# Editing a minibinder against a bacterial S26 peptidase

The target was a bacterial peptidase S26 domain-containing protein, possibly a single domain of it. Its binding site combined a hydrophobic helix with strands and loops bearing both nonpolar and charged side chains.

Target sequence: MPGSQPPEPIQPQIGQPPPQAALSDLLALFLFRRRHMRVDGFSMAPTLVPGDLVLITPRQAGATLPALGSIVVARHPDRPATRIIKRMADVQDGGLVLLGDNPGASTDSRQFGVVPSRLLIGEVTSVVR

The starting minibinder had 63 residues, with a short strand and three helices: DEEDFYDEDAEFYDDEEGEANGYISRRRRKVMYKVYKSILRRNGLPVNLSEDEFMAEFYKAMQ

All structures and binding changes came from a computational model assessing predicted interfaces, not from measurement. Each variant was built on and compared with the best design so far, called the reference.

## 1. D7T, E8L and M32W

The binder's loop residues Asp7 and Glu8 only grazed the target, while Met32, in helix 2, lay against target Leu26, Leu29 and Phe30. The edited form was predicted to perform far worse than the reference. It could not be placed reliably. Tryptophan may have crowded the target helix, but the edits were not separated.

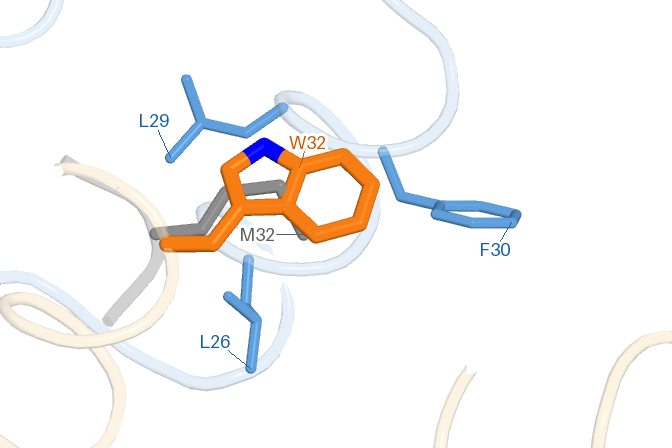
M32W beside target Leu26, Leu29 and Phe30, with the old side chain gray, the new one orange and target residues blue. These views use one predicted model apiece and draw its polar contacts as dashes; the text counts only contacts that most of the models share.

## 2. Y6D

The binder's loop residue Tyr6 had no lasting target contact. Carrying Y6D, the binder was predicted to be no different from the reference. Aspartate found no steady partner either, which probably explained the indifference.

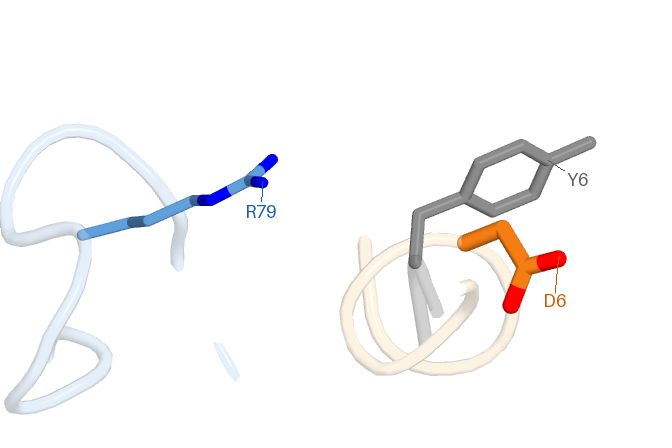
Y6D with target Arg79.

## 3. E11Y, F12Y and G18A

In the binder's strand, Glu11 paired backbones with target Arg38, and Phe12 touched target Arg35 and Met37. Gly18, in helix 1, brushed target Phe32. Predicted binding moved upward, and this variant became the reference.

Tyr11 kept the pairing, Tyr12 rested on target Met37, and Ala18 remained peripheral. Binder Asp9 gained a backbone hydrogen bond to target Gly41. The strand may have settled better, though no single edit could be credited.

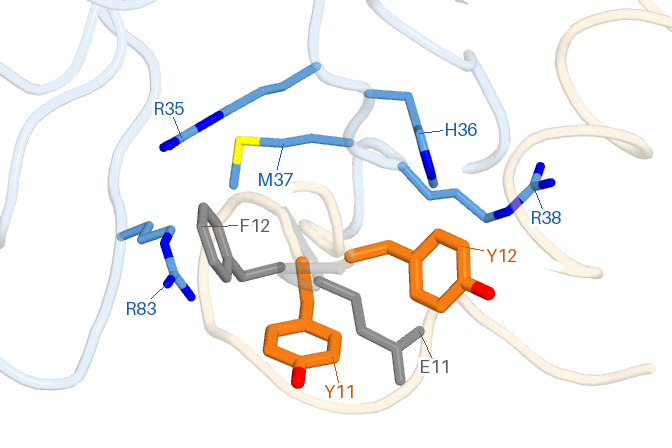
F12Y and E11Y with target Arg35, His36, Met37 and Arg38.

## 4. A10G

Ala10, in the binder's strand, leaned on target Met37. The computed outcome of A10G was a gain in binding, and the edit was kept.

Gly10 itself hardly met the target. Binder Asp9 lost its bond to target Gly41, but binder Asp7 and Glu8 gained hydrogen bonds to the backbone of target Arg83. Glycine allows backbone angles that other residues resist, so it may have let the loop reposition.

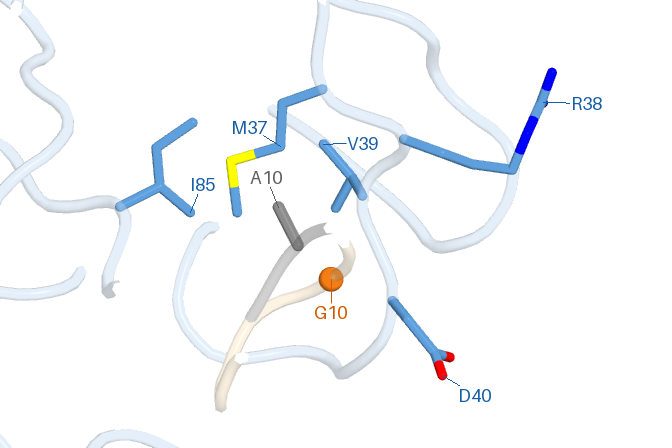
A10G with target Met37, Arg38, Val39 and Asp40.

## 5. I24P

Ile24, in the loop before binder helix 2, touched target Phe30 and Phe32. Were the binder to take on I24P, the expected result would be a loss of binding. Proline retained only the Phe30 contact, and new contacts from binder Ala18 and Arg27 apparently did not compensate.

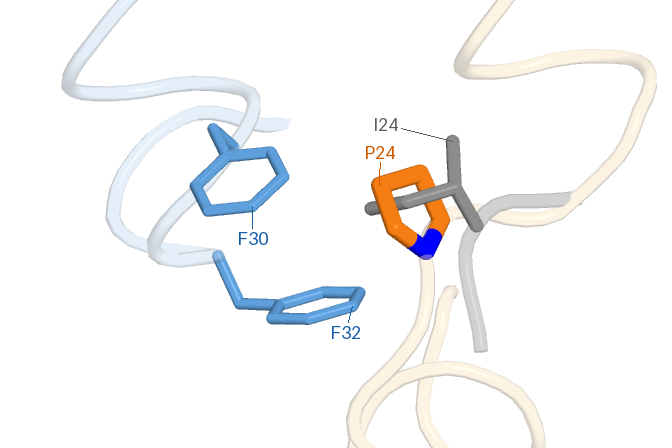
I24P with target Phe30 and Phe32.

## 6. Y11R and V35G

Binder Tyr11 paired with target Arg38, while Val35, in helix 2, nestled among target Ala21, Leu26 and Val128. In the model, this form performed far worse than the reference, yielding no trustworthy arrangement. Glycine may have left a hydrophobic gap and weakened the helix, and arginine may have repelled target Arg38.

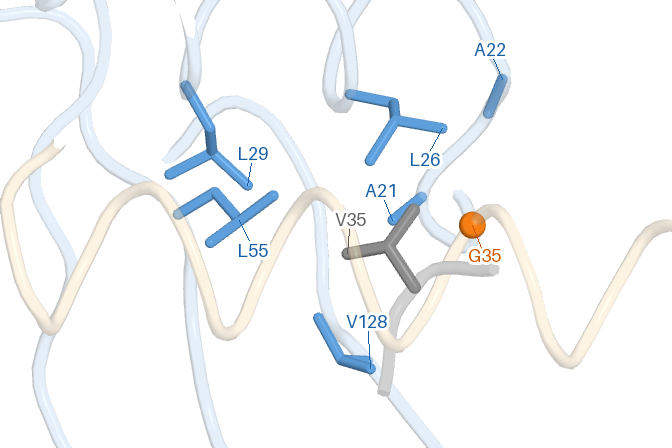
V35G, overlaid on the earlier design's pose, with target Ala21, Leu26 and Val128.

## 7. F58Q

Phe58, in binder helix 3, covered target Leu26 and Phe30. Carrying F58Q, the binder was predicted to be far weaker than the reference. No dependable complex emerged, but a polar amide was presumably a poor substitute for a ring on this oily surface.

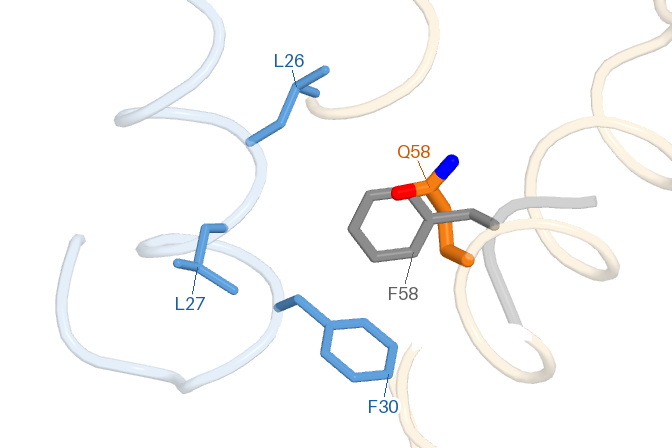
F58Q with target Leu26, Leu27 and Phe30.

## 8. Y6D, D9Y and R28H

Binder Tyr6 skimmed target Thr82. In the same loop, Asp9 hydrogen-bonded to target Asp40, Ser43 and Ile85 and formed a salt bridge with Lys86. Binder Arg28, in helix 2, bonded to the target backbone at Leu29 and Arg34 and touched Phe32. With these edits, modelled binding went down.

Tyr9 traded its polar network for packing against target Thr82 and Arg83, and binder Asp7 and Glu8 lost their bonds to that arginine. His28 kept the bond to Leu29 but not Arg34, and Asp6 stayed marginal. Losing Asp9 seemed the likeliest cause, though it was not tested alone.

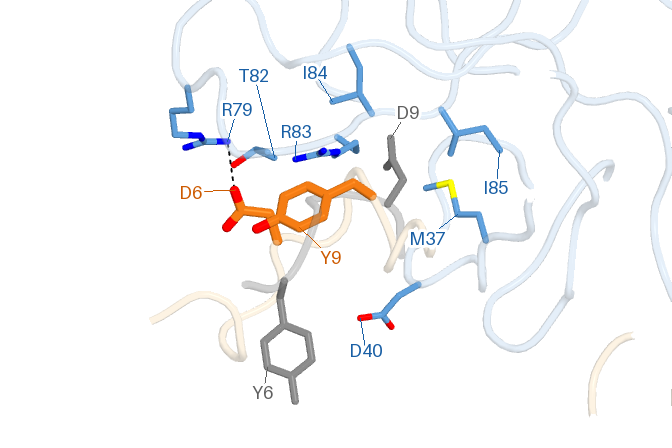
D9Y and Y6D with target Asp40, Thr82, Arg83 and Ile85.

## 9. Y11E

Binder Tyr11 held target Arg38 through the backbone, and this edit restored the original glutamate. The predicted outcome was no real change in binding, so tyrosine stayed. Glu11 kept the pairing and added a salt bridge to the same arginine, suggesting that the backbone mattered more here than the side chain.

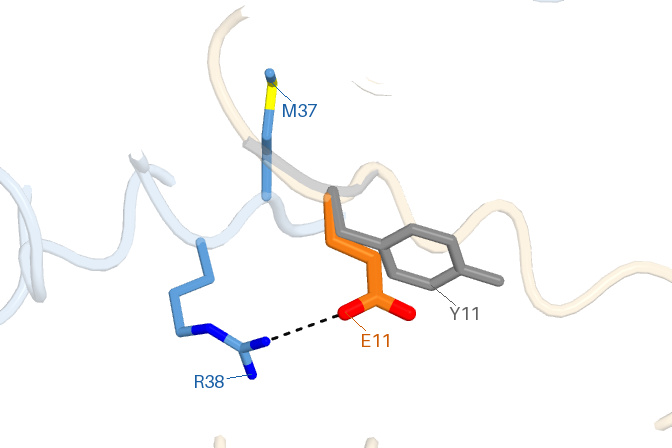
Y11E with target Met37 and Arg38.

## 10. Y6D and R28T

Binder Tyr6 lay at the fringe, while Arg28, despite its hydrogen bonds, put a positive charge near target Arg35. Taking on both edits improved predicted binding, making this the reference.

Thr28 rested against target Leu29, and Asp6 had no steady partner. Binder Asp7 moved from target Arg83 to Thr107. Since Y6D alone had been neutral on the starting design, R28T was the likelier contributor, perhaps by relieving repulsion. Histidine had also removed that charge in variant 8, where D9Y may have masked any benefit.

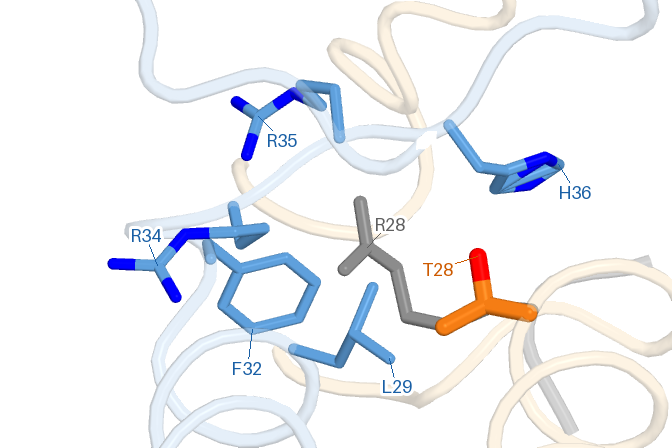
R28T with target Leu29, Phe32, Arg34 and Arg35.

## 11. F58W

Binder Phe58 sat on target Leu26 and Phe30. The F58W form was computed to perform on a par with the reference and was not kept. Tryptophan also reached target Leu27, but binder Met62 lost that contact and binder Ile39 lost target Leu23. The larger ring seemed to redistribute packing.

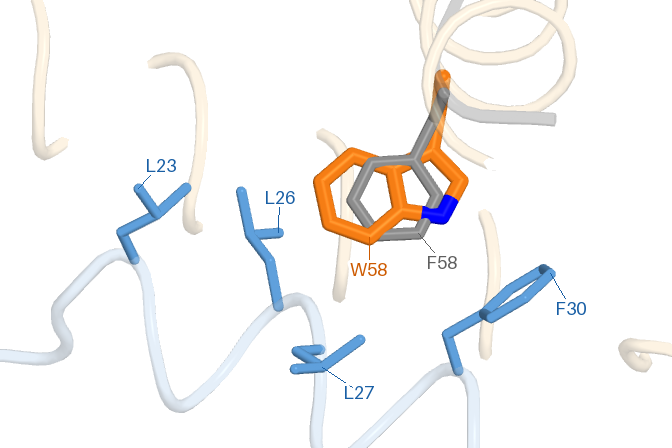
F58W with target Leu23, Leu26, Leu27 and Phe30.

## 12. E19R, I24P and I39L

Glu19, in binder helix 1, touched target Phe32 and formed a salt bridge with Arg35. Binder Ile24 spanned target Phe30 and Phe32, and Ile39, in binder helix 2, met target Ala22 and Leu23. Carrying all three edits, the binder was expected to match the reference, which stood.

Arg19 faced a like charge, and Leu39 retained only Ala22. Pro24 reached both phenylalanines this time, and binder Tyr23 joined it on target Phe30, possibly explaining why proline was now tolerated.

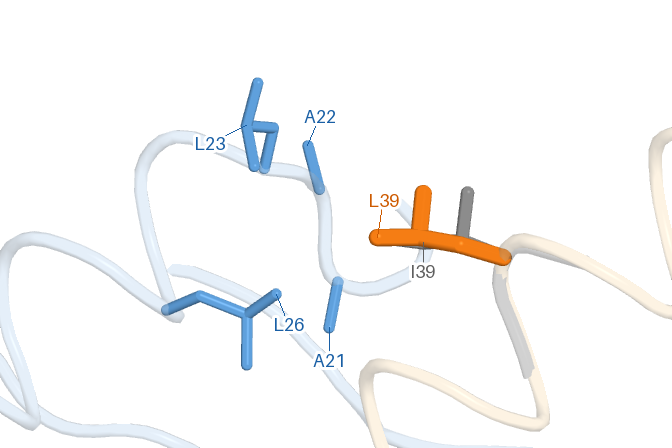
I39L with target Ala21, Ala22, Leu23 and Leu26.

## 13. K34R

Lys34, in binder helix 2, scarcely reached target Leu53 and Val128. With K34R, predicted binding stayed level, and lysine remained. Arginine packed against both and bonded to the target backbone at Gly51 and Val128. Hydrogen bonds lost by binder Glu8 and Ser38 may have offset the gains.

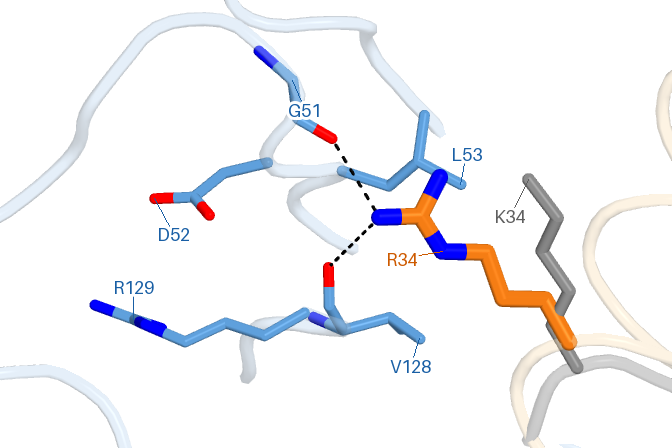
K34R with target Gly51, Leu53, Val128 and Arg129.

## 14. E19R

Binder Glu19, the partner of target Phe32 and Arg35, was now edited alone. The modelled outcome was no real change in binding. Arg19 lay against both despite the like charge, while binder Asp14 formed a salt bridge with target Arg35, perhaps replacing the lost one.

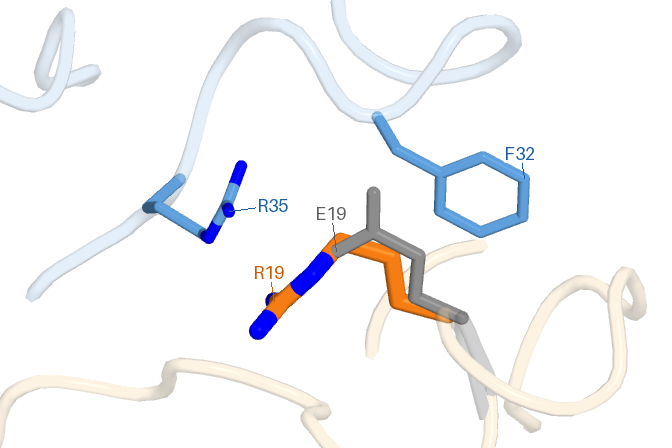
E19R with target Phe32 and Arg35.

## 15. E19L and K34V

Binder Glu19 still paired with target Arg35, and binder Lys34 grazed target Leu53 and Val128. Were both edits adopted, the predicted result would be a loss of binding.

Leu19 kept only target Phe32, and Val34 remained marginal. Binder Val35 lost target Val128, and binder Ser38 lost its bond to target Arg129. Since Glu19 had seemed replaceable, disturbed helix 2 contacts were a plausible cause, though neither edit was isolated.

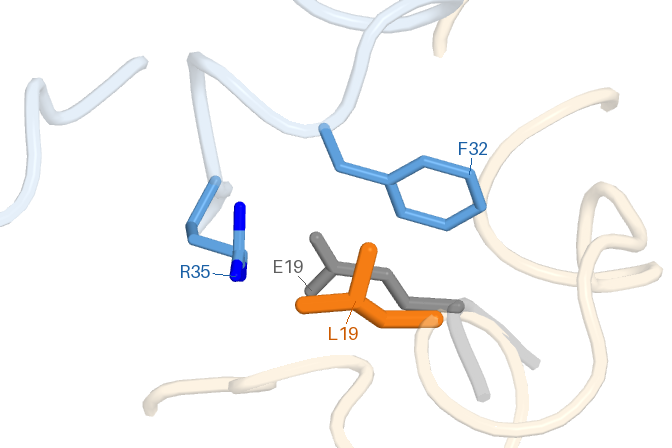
E19L with target Phe32 and Arg35.

## 16. E8H, Y13Q and R27Y

Binder Glu8 touched target Thr82 and bonded to the Arg83 backbone. The binder's strand residue Tyr13 paired with target His36, which Arg27 of binder helix 2 only brushed. This form was predicted to perform on a par with the reference and was set aside.

His8 shifted to target Asp40, Gln13 preserved pairing and packing, and Tyr27 stayed peripheral. Again, backbone pairing seemed to accommodate different side chains.

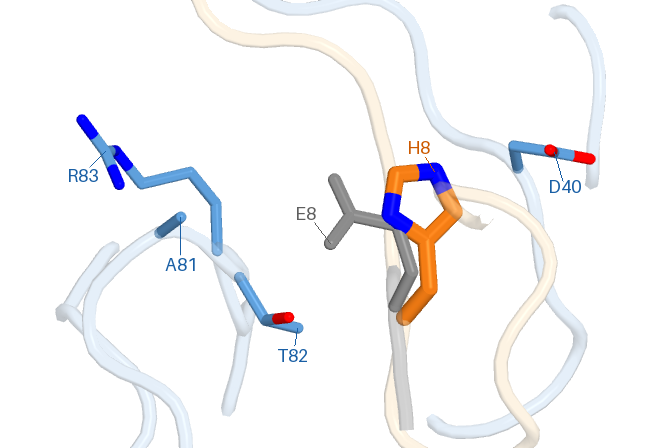
E8H with target Asp40, Ala81, Thr82 and Arg83.

## 17. Y59M

Tyr59, in binder helix 3, leaned on target Phe30. Carrying Y59M, the binder was computed to be about as strong as the reference, so tyrosine stayed. Methionine kept the contact, suggesting that nonpolar bulk sufficed.

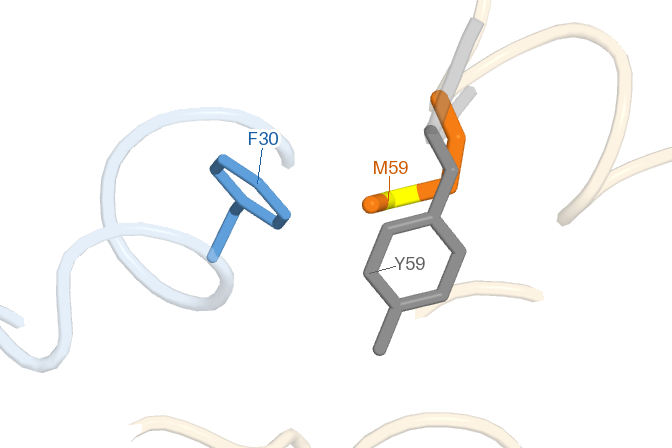
Y59M with target Phe30.

## 18. A20K and Y59M

Ala20, in binder helix 1, had no stable partner, while binder Tyr59 touched target Phe30. The predicted outcome was essentially unchanged binding. Lys20 stayed unengaged and Met59 kept the contact, which may explain the tolerance, although binder Met32 lost target Phe30.

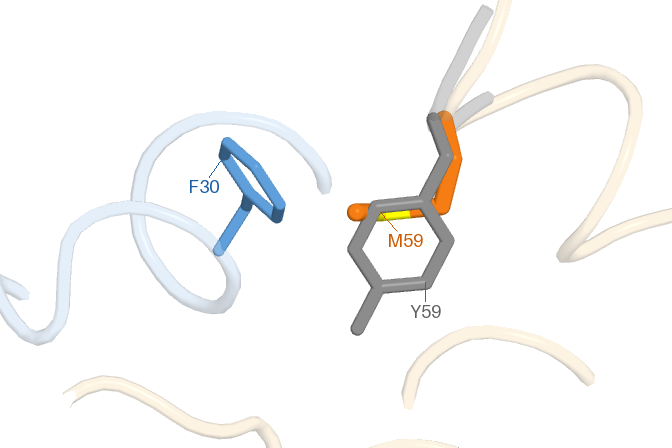
Y59M, from the paired edit, with target Phe30.

## The resulting design

The best design was variant 10, carrying Y6D, A10G, E11Y, F12Y, G18A and R28T. Its predicted binding was far better than the starting design's, and its interface was modelled with confidence.

Final sequence: DEEDFDDEDGYYYDDEEAEANGYISRRTRKVMYKVYKSILRRNGLPVNLSEDEFMAEFYKAMQ

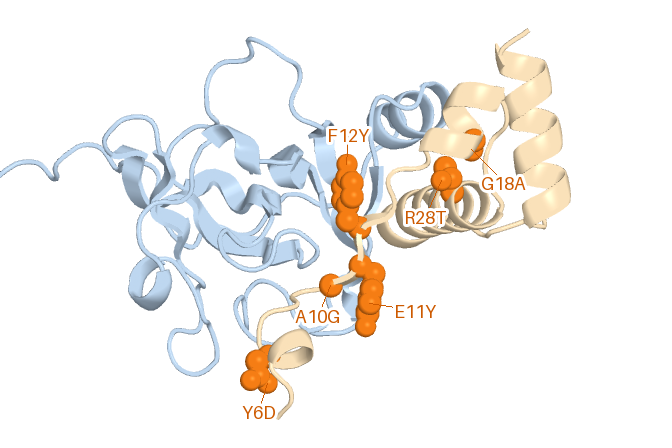
The final complex, with the target pale blue, the binder pale orange and side chains that differ from the start as orange spheres.

## What this target wanted

The predictions favored hydrophobic cover for target Leu26, Leu29, Phe30 and Phe32, supplied by binder residues including Ile24, Val31, Met32, Val35 and Phe58. Binder position 58 accepted either aromatic residue tried, and position 59 accepted methionine.

They also favored backbone pairing through binder positions 11 and 13, a flexible glycine at 10, and aspartate at 9 facing target Ser43 and Lys86. A small, neutral threonine appeared to suit binder position 28.

They argued against glutamine at binder position 58 and proline alone at 24 and, less certainly because edits were combined, against tryptophan at 32, glycine at 35 and tyrosine at 9. An extra salt bridge or hydrogen bond did not by itself promise better predicted binding.